User: This site mixes charged side chains, which are costly to bury without a partner, with greasy patches that shed water readily. How can a small helical binder satisfy both? The target is a Peptidase M15A C-terminal domain-containing protein from Pseudomonadota, possibly just one domain of it.

Target: MIDPQITPNFHLKEWKTHDGTGVPWDLIENVTKCAHNLQVLRNEIGKPITIISGFRNLTYNTKIGSKPTSQHVKGTAADIKVRGMSPKDVANAIEDLINDGKMDQGGVGVYSSFTHYDCRGKKARWRG

Starting binder, 64 residues: SLGNMTDEQYVERYTELYDQGFREMVAEIDRLRAAGLPPSPARIARMKNEMVERATAQLAREEQ

In silico complex, binder last:
């Protein structure tokens, strides 16, 4: 299988569902948009970003107790961790970039071990 | 110290640990459901956070 590089630091395979299934062709544009937004974050913070959860197919999403309307099912989302930054600090960096017009508006969620970003276009903020 | 990874090595290794951890987590959820003990959403959230913490700790040990 070809593993296309989307941006300097992100490859399509990083969005693969953890059960081994890849991003469906009709969601590749959504993943591409998410990856470009995360590349902006990567360039600004200068630190590696790890995708701990990207696209989730509906079956897998249901297994882990998430709603079928999750942005992960649509391919617009990533749960991320950044070396040397707390999840709240990552979320603040994303918020600043969104406010500056450098990242697309969407969802930002702060969890104890990771940060959620999605480029849904509509502002959503939460703590998990 | 010989534990310094490049950024690319770090991301790749973390990705491997997360993939393994999430697969193990889903297998445990499936096992609990089959045993008649379906985990609550809150328990699943804790399992996810604990898996992420274990992967982080494992990577830190590998870098030492």
């Amino acid at each position: 299988m070809i593993d296309p590089q989307i941006t300097p630091n992100f490859h399509l395979k990083e969005w693969k569902t953890h059960d081994g299934t890849g991003v469906p062709w009709d969601l590749i544009e959504n993943v591409t948009k998410c990856a470009h937004n995360l590349q902006v974050l990567r360039n600004e913070i200068g630190k590696p970003i790890t995708i701990i959860s990207g696209f989730r197919n509906l079956t897998y999403n249901t297994k882990i107790g998430s709603k079928p309307t999750s942005q992960h099912v649509k391919g617009t989302a990533a749960d991320i961790k950044v070396r040397g930054m707390s999840p709240k600090d990552v979320a603040n960096a994303i918020e600043d970039l969104i406010n500056d017009g450098k990242m697309d508006q969407g969802g930002v969620g702060v969890y104890s071990s990771f940060t959620h970003y999605d480029c849904r276009g509509k502002k959503a903020r939460w703590r998990g | 110290s010989l534990g310094n990874m490049t950024d690319e090595q770090y991301v790749e290794r973390y990705t491997e640990l997360y993939d393994q951890g999430f697969r193990e987590m889903v297998a445990e959820i499936d096992r609990l459901r089959a045993a008649g003990l379906p985990p609550s959403p809150a328990r699943i959230a804790r399992m996810k956070n604990e898996m992420v913490e274990r992967a982080t700790a494992q990577l830190a040990r590998e870098e030492q």

Reply: We can take one edit at a time and compare each with the baseline, the best design so far. Every structure and binding change here comes from computer prediction, with nothing measured at the bench.

User: The binder's D30, on helix 1, forms a salt bridge with the target's K63. Tell me whether D30W affects binding.

Reply: It seems to: predicted binding weakens. The variant has no reliable placement, so its contacts are unknown. Tryptophan's bulk probably cannot replace the charge pairing.

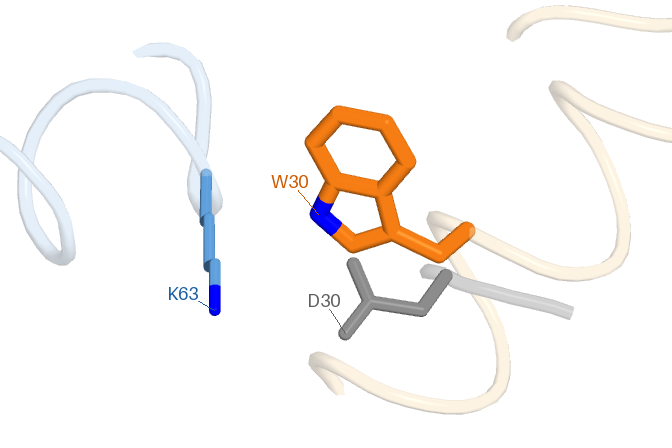
D30W beside the target's K63, with the old side chain gray, the new one orange and target residues blue. Here and below, any dashes link polar atoms that lie close in one sampled model; the text goes by what most predictions agree on, which may be fewer bonds.

User: On helix 2, E63 pairs with the target's R83. Should E63Q go into the affinity-maturation round?

Reply: No; it is predicted to undermine binding. Q63 only grazes R83, although the binder's N49 gains a hydrogen bond to the target's S113. Glutamine keeps the size but drops the charge, which is likely what matters.

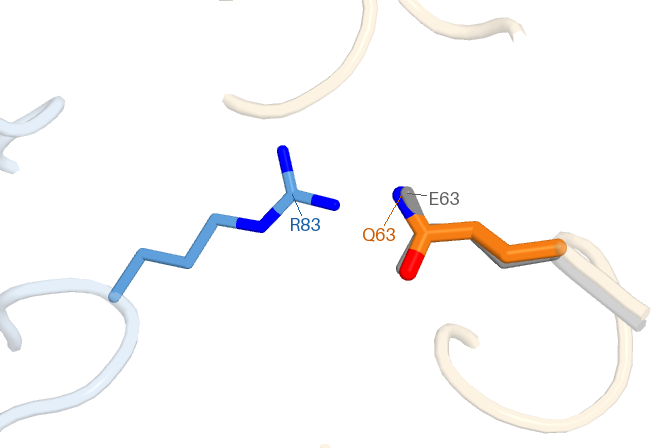
E63Q with the target's R83.

User: F22, on helix 1, rests against the target's H18 and I52. Does F22L improve binding?

Reply: No, it makes modelled binding worse and leaves the docking uncertain. Leucine is hydrophobic too, but may not fill the space as a flat ring does.

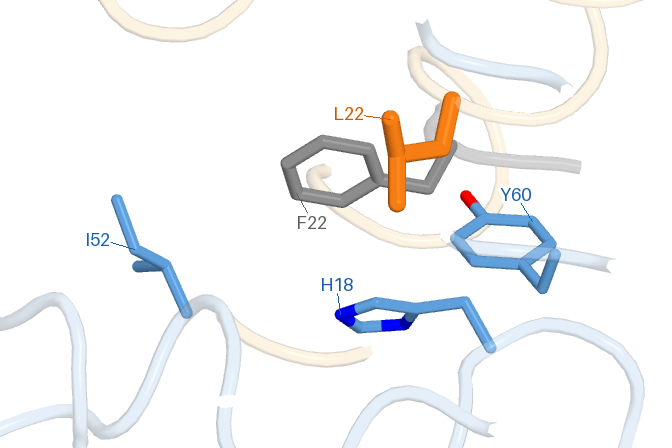
F22L among the target's H18, I52 and Y60.

User: The binder's D19, on helix 1, hydrogen-bonds to the target's H18. Should D19P be avoided?

Reply: Yes, predicted binding drops sharply, and no dependable arrangement emerges. The lost hydrogen bond is a likely cause, and proline may also distort the helix.

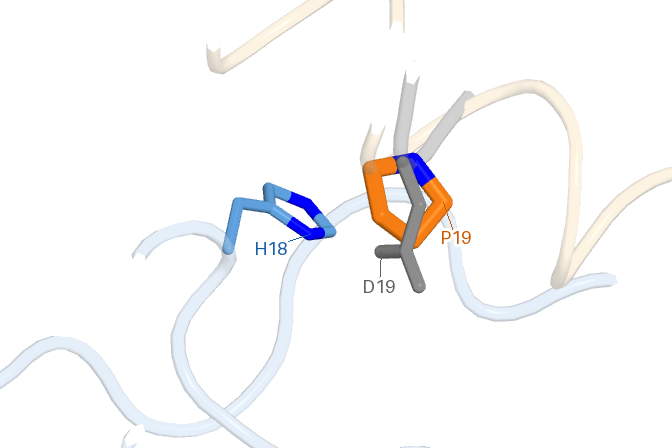
D19P next to the target's H18.

User: R33, on helix 1, lies against the target's K63 and hydrogen-bonds to its backbone. Tell me whether R33Y affects binding.

Reply: It seems to: computed binding weakens, and the binder's position becomes doubtful. A stiff ring presumably cannot reach that backbone as flexible arginine does.

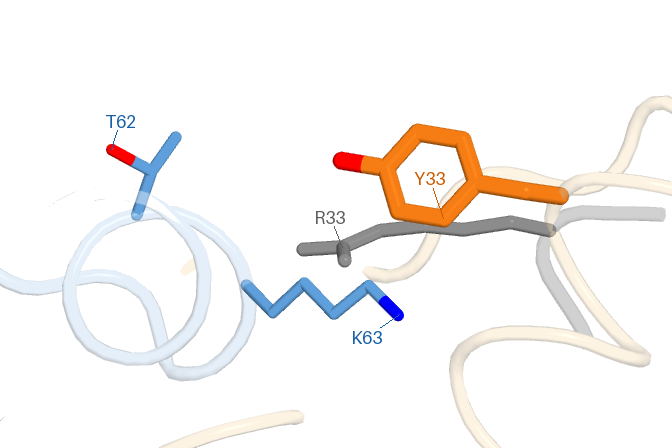
R33Y near the target's T62 and K63.

User: Back to the binder's D19 and its hydrogen bond with the target's H18. Should D19F go into the maturation round?

Reply: No; it is predicted to undermine binding severely, with no trustworthy pose. Phenylalanine suits a helix far better than proline, so the shared loss of a small polar partner for H18 is the simpler explanation.

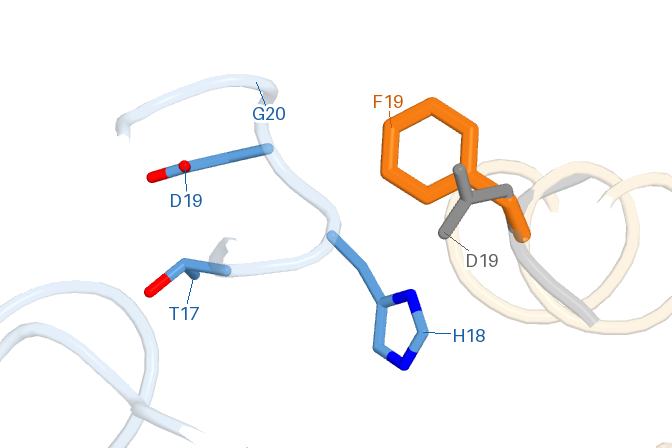
D19F laid onto the earlier design's pose, with the target's T17, H18, D19 and G20.

User: Y10, on helix 1, leans on the target's R83. Does Y10L improve binding?

Reply: Yes, in the prediction, so it joins the baseline. L10 still meets R83, while farther along the helix V26 gains contact with the target's K63 and R33 stops nestling against it. The smaller side chain may let the helix settle differently.

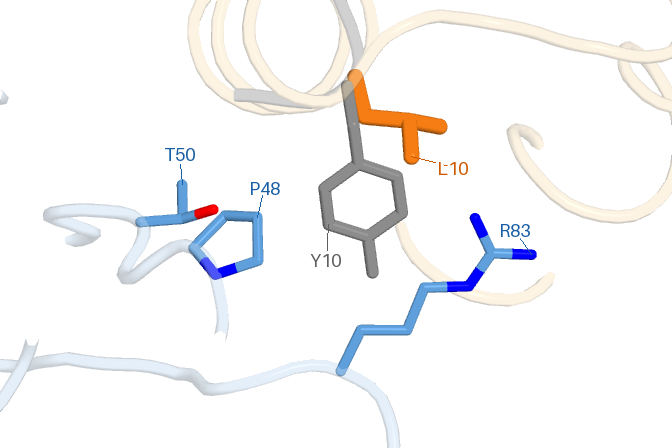
Y10L with the target's P48, T50 and R83.

User: D7, early in helix 1, forms a salt bridge with the target's R42 and touches its P48. Should D7L be avoided?

Reply: Yes, expected binding falls steeply, and the binder cannot be placed with confidence. Leucine could suit the proline but offers the arginine no counter-charge, which is probably the cost.

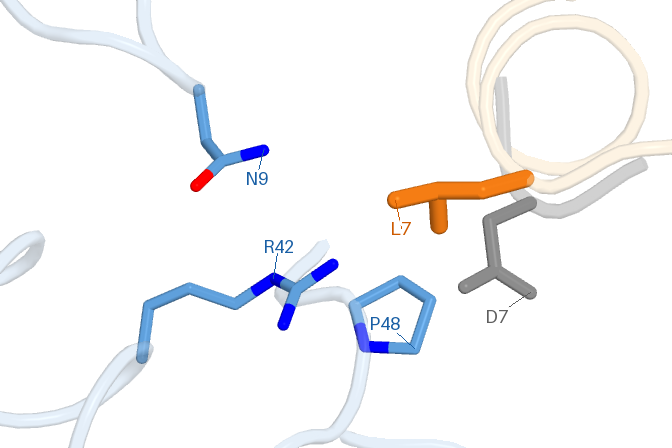
D7L laid onto the earlier design's pose, with the target's N9, R42 and P48.

User: Return to E63 and its salt bridge with the target's R83. Tell me whether E63L affects binding.

Reply: It seems to: predicted binding weakens greatly, and the docking is unresolved. Both a polar and a greasy neutral replacement lose ground here, which points to the negative charge.

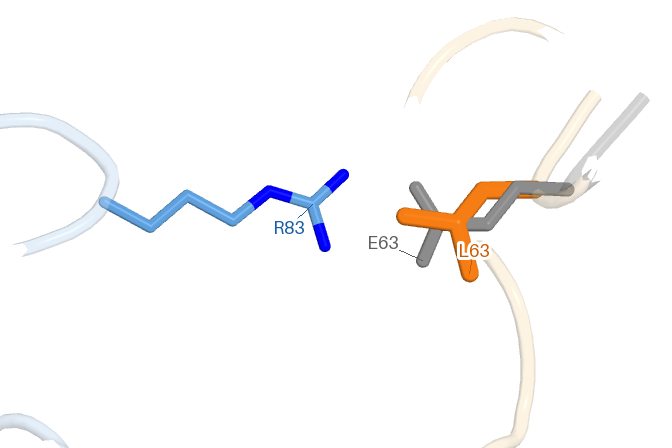
E63L laid onto the earlier design's pose, with the target's R83.

User: D30 still pairs with the target's K63. Should D30L go into the maturation round?

Reply: No; modelled binding suffers badly, with no settled pose. Leucine is much smaller than tryptophan, so the missing carboxylate explains both results better than crowding does.

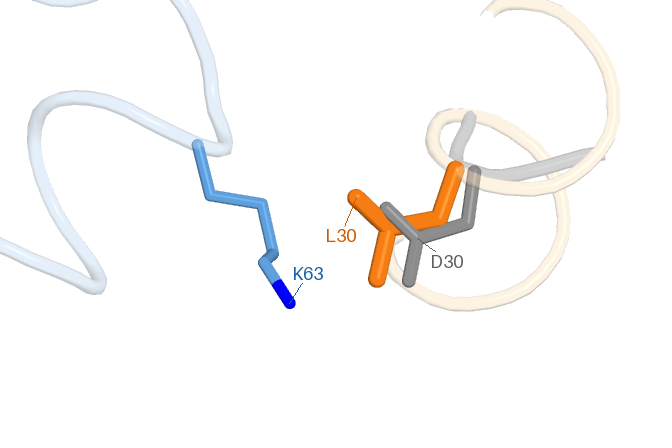
D30L laid onto the earlier design's pose, with the target's K63.

User: F22 sits against the target's H18 and I52. Does F22Y improve binding?

Reply: No, it makes predicted binding far worse, and the placement is unreliable. The added hydroxyl may be crowded or buried without a partner. Together with the leucine result, this suggests a space closely fitted to phenylalanine.

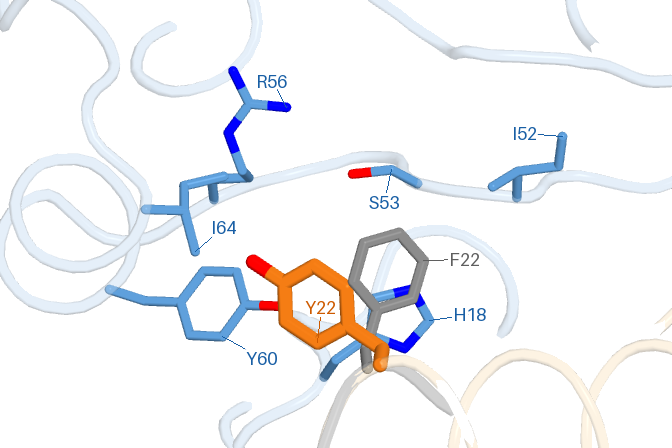
F22Y laid out with the target's H18, I52, S53, R56, Y60 and I64.

User: Y14, on helix 1, covers the target's T50. Should Y14M be avoided?

Reply: No, it boosts computed binding and is carried into the baseline. M14 keeps the T50 contact, the binder's R23 gains a hydrogen bond to the backbone of the target's H18, and its L59 reaches the target's R83. Flexible methionine may allow both helices a closer fit.

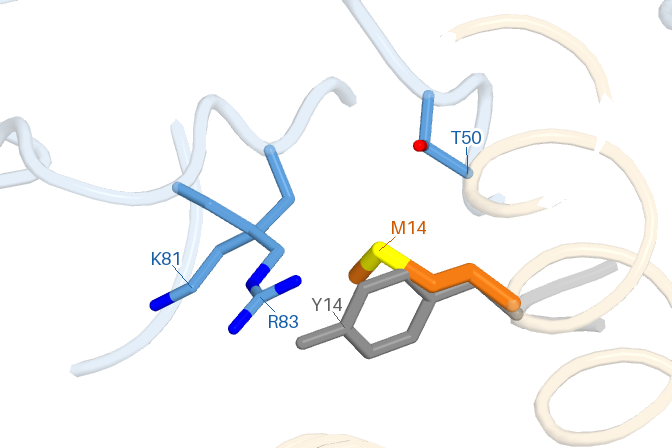
Y14M with the target's T50, K81 and R83.

User: A60, on helix 2, has no lasting contact with the target. Tell me whether A60E affects binding.

Reply: It doesn't appear to in the prediction, and the baseline keeps alanine. E60 only brushes the target's R83. An opposite charge nearby seems to add little without a proper pairing.

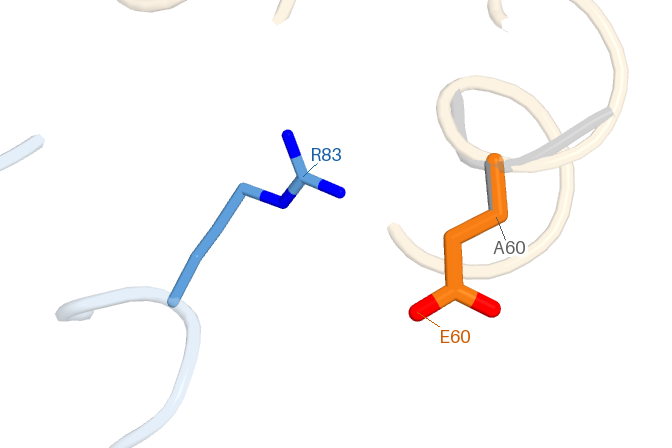
A60E near the target's R83.

User: Consider D7 again, paired with the target's R42 and touching P48. Should D7G go into the maturation round?

Reply: No; predicted binding is much weaker. G7 loses the salt bridge and scarcely reaches P48. The binder's L10 picks up contacts with the target's P48 and R83, but R23 and L59 lose their new ones. As with leucine, the absent charge is the likely cause.

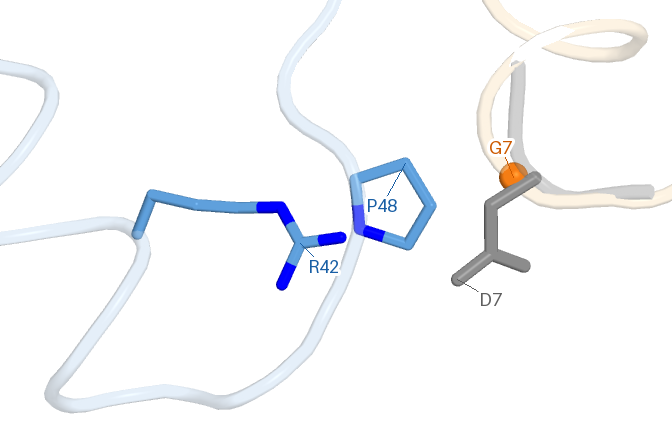
D7G with the target's R42 and P48.

User: E12, on helix 1, makes no consistent target contact in this baseline. Does E12G improve binding?

Reply: No, it makes modelled binding far worse. G12 has no steady contact either, and the binder's R23 loses its bond to the backbone of the target's H18. The contacts hardly explain so large a drop. Glycine may loosen the helix, or the acid may be helping through attraction to the target's nearby K13.

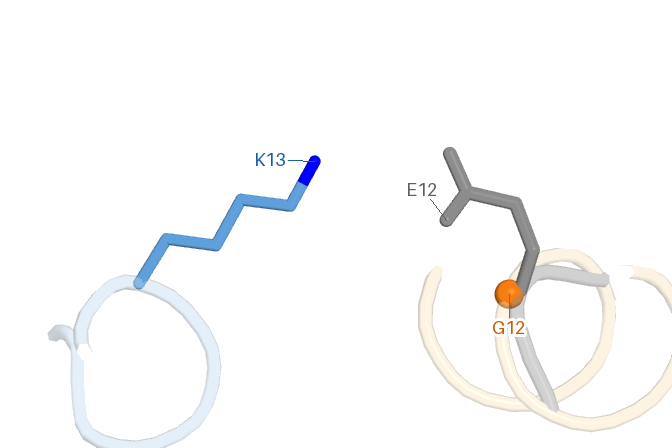
E12G near the target's K13.

User: A45, on helix 2, also lacks a steady partner on the target. Should A45V be avoided?

Reply: No, it is predicted to boost binding, and it enters the baseline. V45 reaches the target's Y111, while the binder's N49 settles against the target's S113 and hydrogen-bonds to its backbone. The extra methyl groups probably fill a gap beside the aromatic ring.

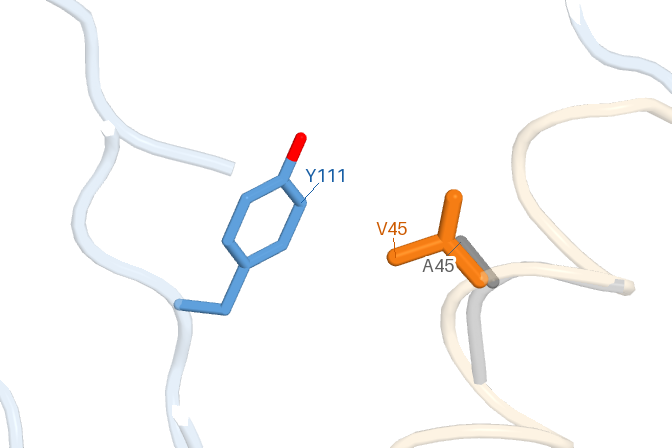
A45V with the target's Y111.

User: T15, on helix 1, just skims the target's T50. Tell me whether T15G affects binding.

Reply: It seems to: computed binding improves, so the baseline takes it up. G15 has no steady contact itself, but the binder's Y18 gains a hydrogen bond to T50 and touches the target's I51. V52 also meets the target's K81, while L59 leaves R83. Removing the branched side chain may let helix 1 approach the target's strand more closely.

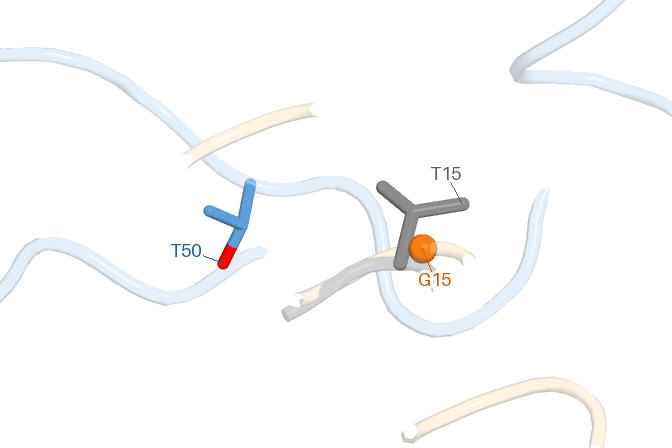
T15G beside the target's T50.

User: K48, on helix 2, forms a salt bridge with the target's D79 and lies against F114, close to the like-charged R56. Should K48I go into the maturation round?

Reply: No; it is predicted to undermine binding heavily, and the baseline stands. The binder shifts, I48 ends up against the target's I28, and E53 loses contact with the target's S113. The pairing with D79 probably holds the binder in place and outweighs any repulsion from R56.

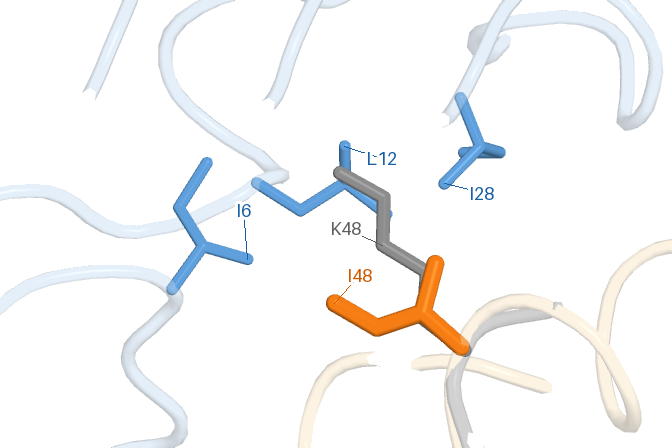
K48I with the old binder laid onto the new pose, showing the target's I6, L12 and I28.

User: Which design comes out best overall?

Reply: The one carrying Y10L, Y14M, A45V and T15G. Its predicted binding is far better than the starting design's, and its interface is modelled with confidence.

Final binder: SLGNMTDEQLVERMGELYDQGFREMVAEIDRLRAAGLPPSPARIVRMKNEMVERATAQLAREEQ

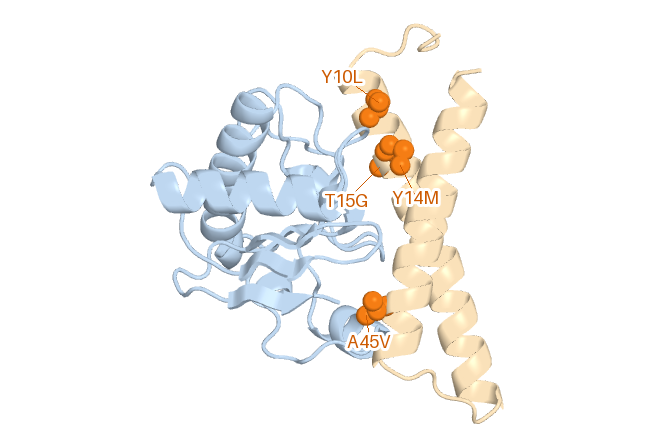
The final complex, with the target pale blue, the binder pale orange and the side chains that differ from the start as orange spheres.

User: What does this target want from a binder?

Reply: The predictions favor well-placed charges: acids at binder positions 7, 30 and 63 for the target's R42, K63 and R83, and lysine at 48 for its D79. They also favor keeping E12, which pairs with the target's K13 in the final model. The binder's D19 and R33 supply hydrogen bonds to the target's H18 and the backbone of its K63.

Among those anchors, the preference is for closely fitted side chains: phenylalanine at 22 against the target's H18 and I52, leucine at 10 and methionine at 14 in place of tyrosines, valine at 45 against its Y111, and glycine at 15. The binder's Y18 and N49 hydrogen-bond to the target's T50 and its S112 and S113, respectively, though neither is edited in these trials.

The predictions argue against neutralizing a salt bridge, trading a hydrogen-bonding side chain at 19 or 33 for a ring, or reshaping F22. Glycine needs judging site by site, since it is favored at 15 and costly at 7 and 12.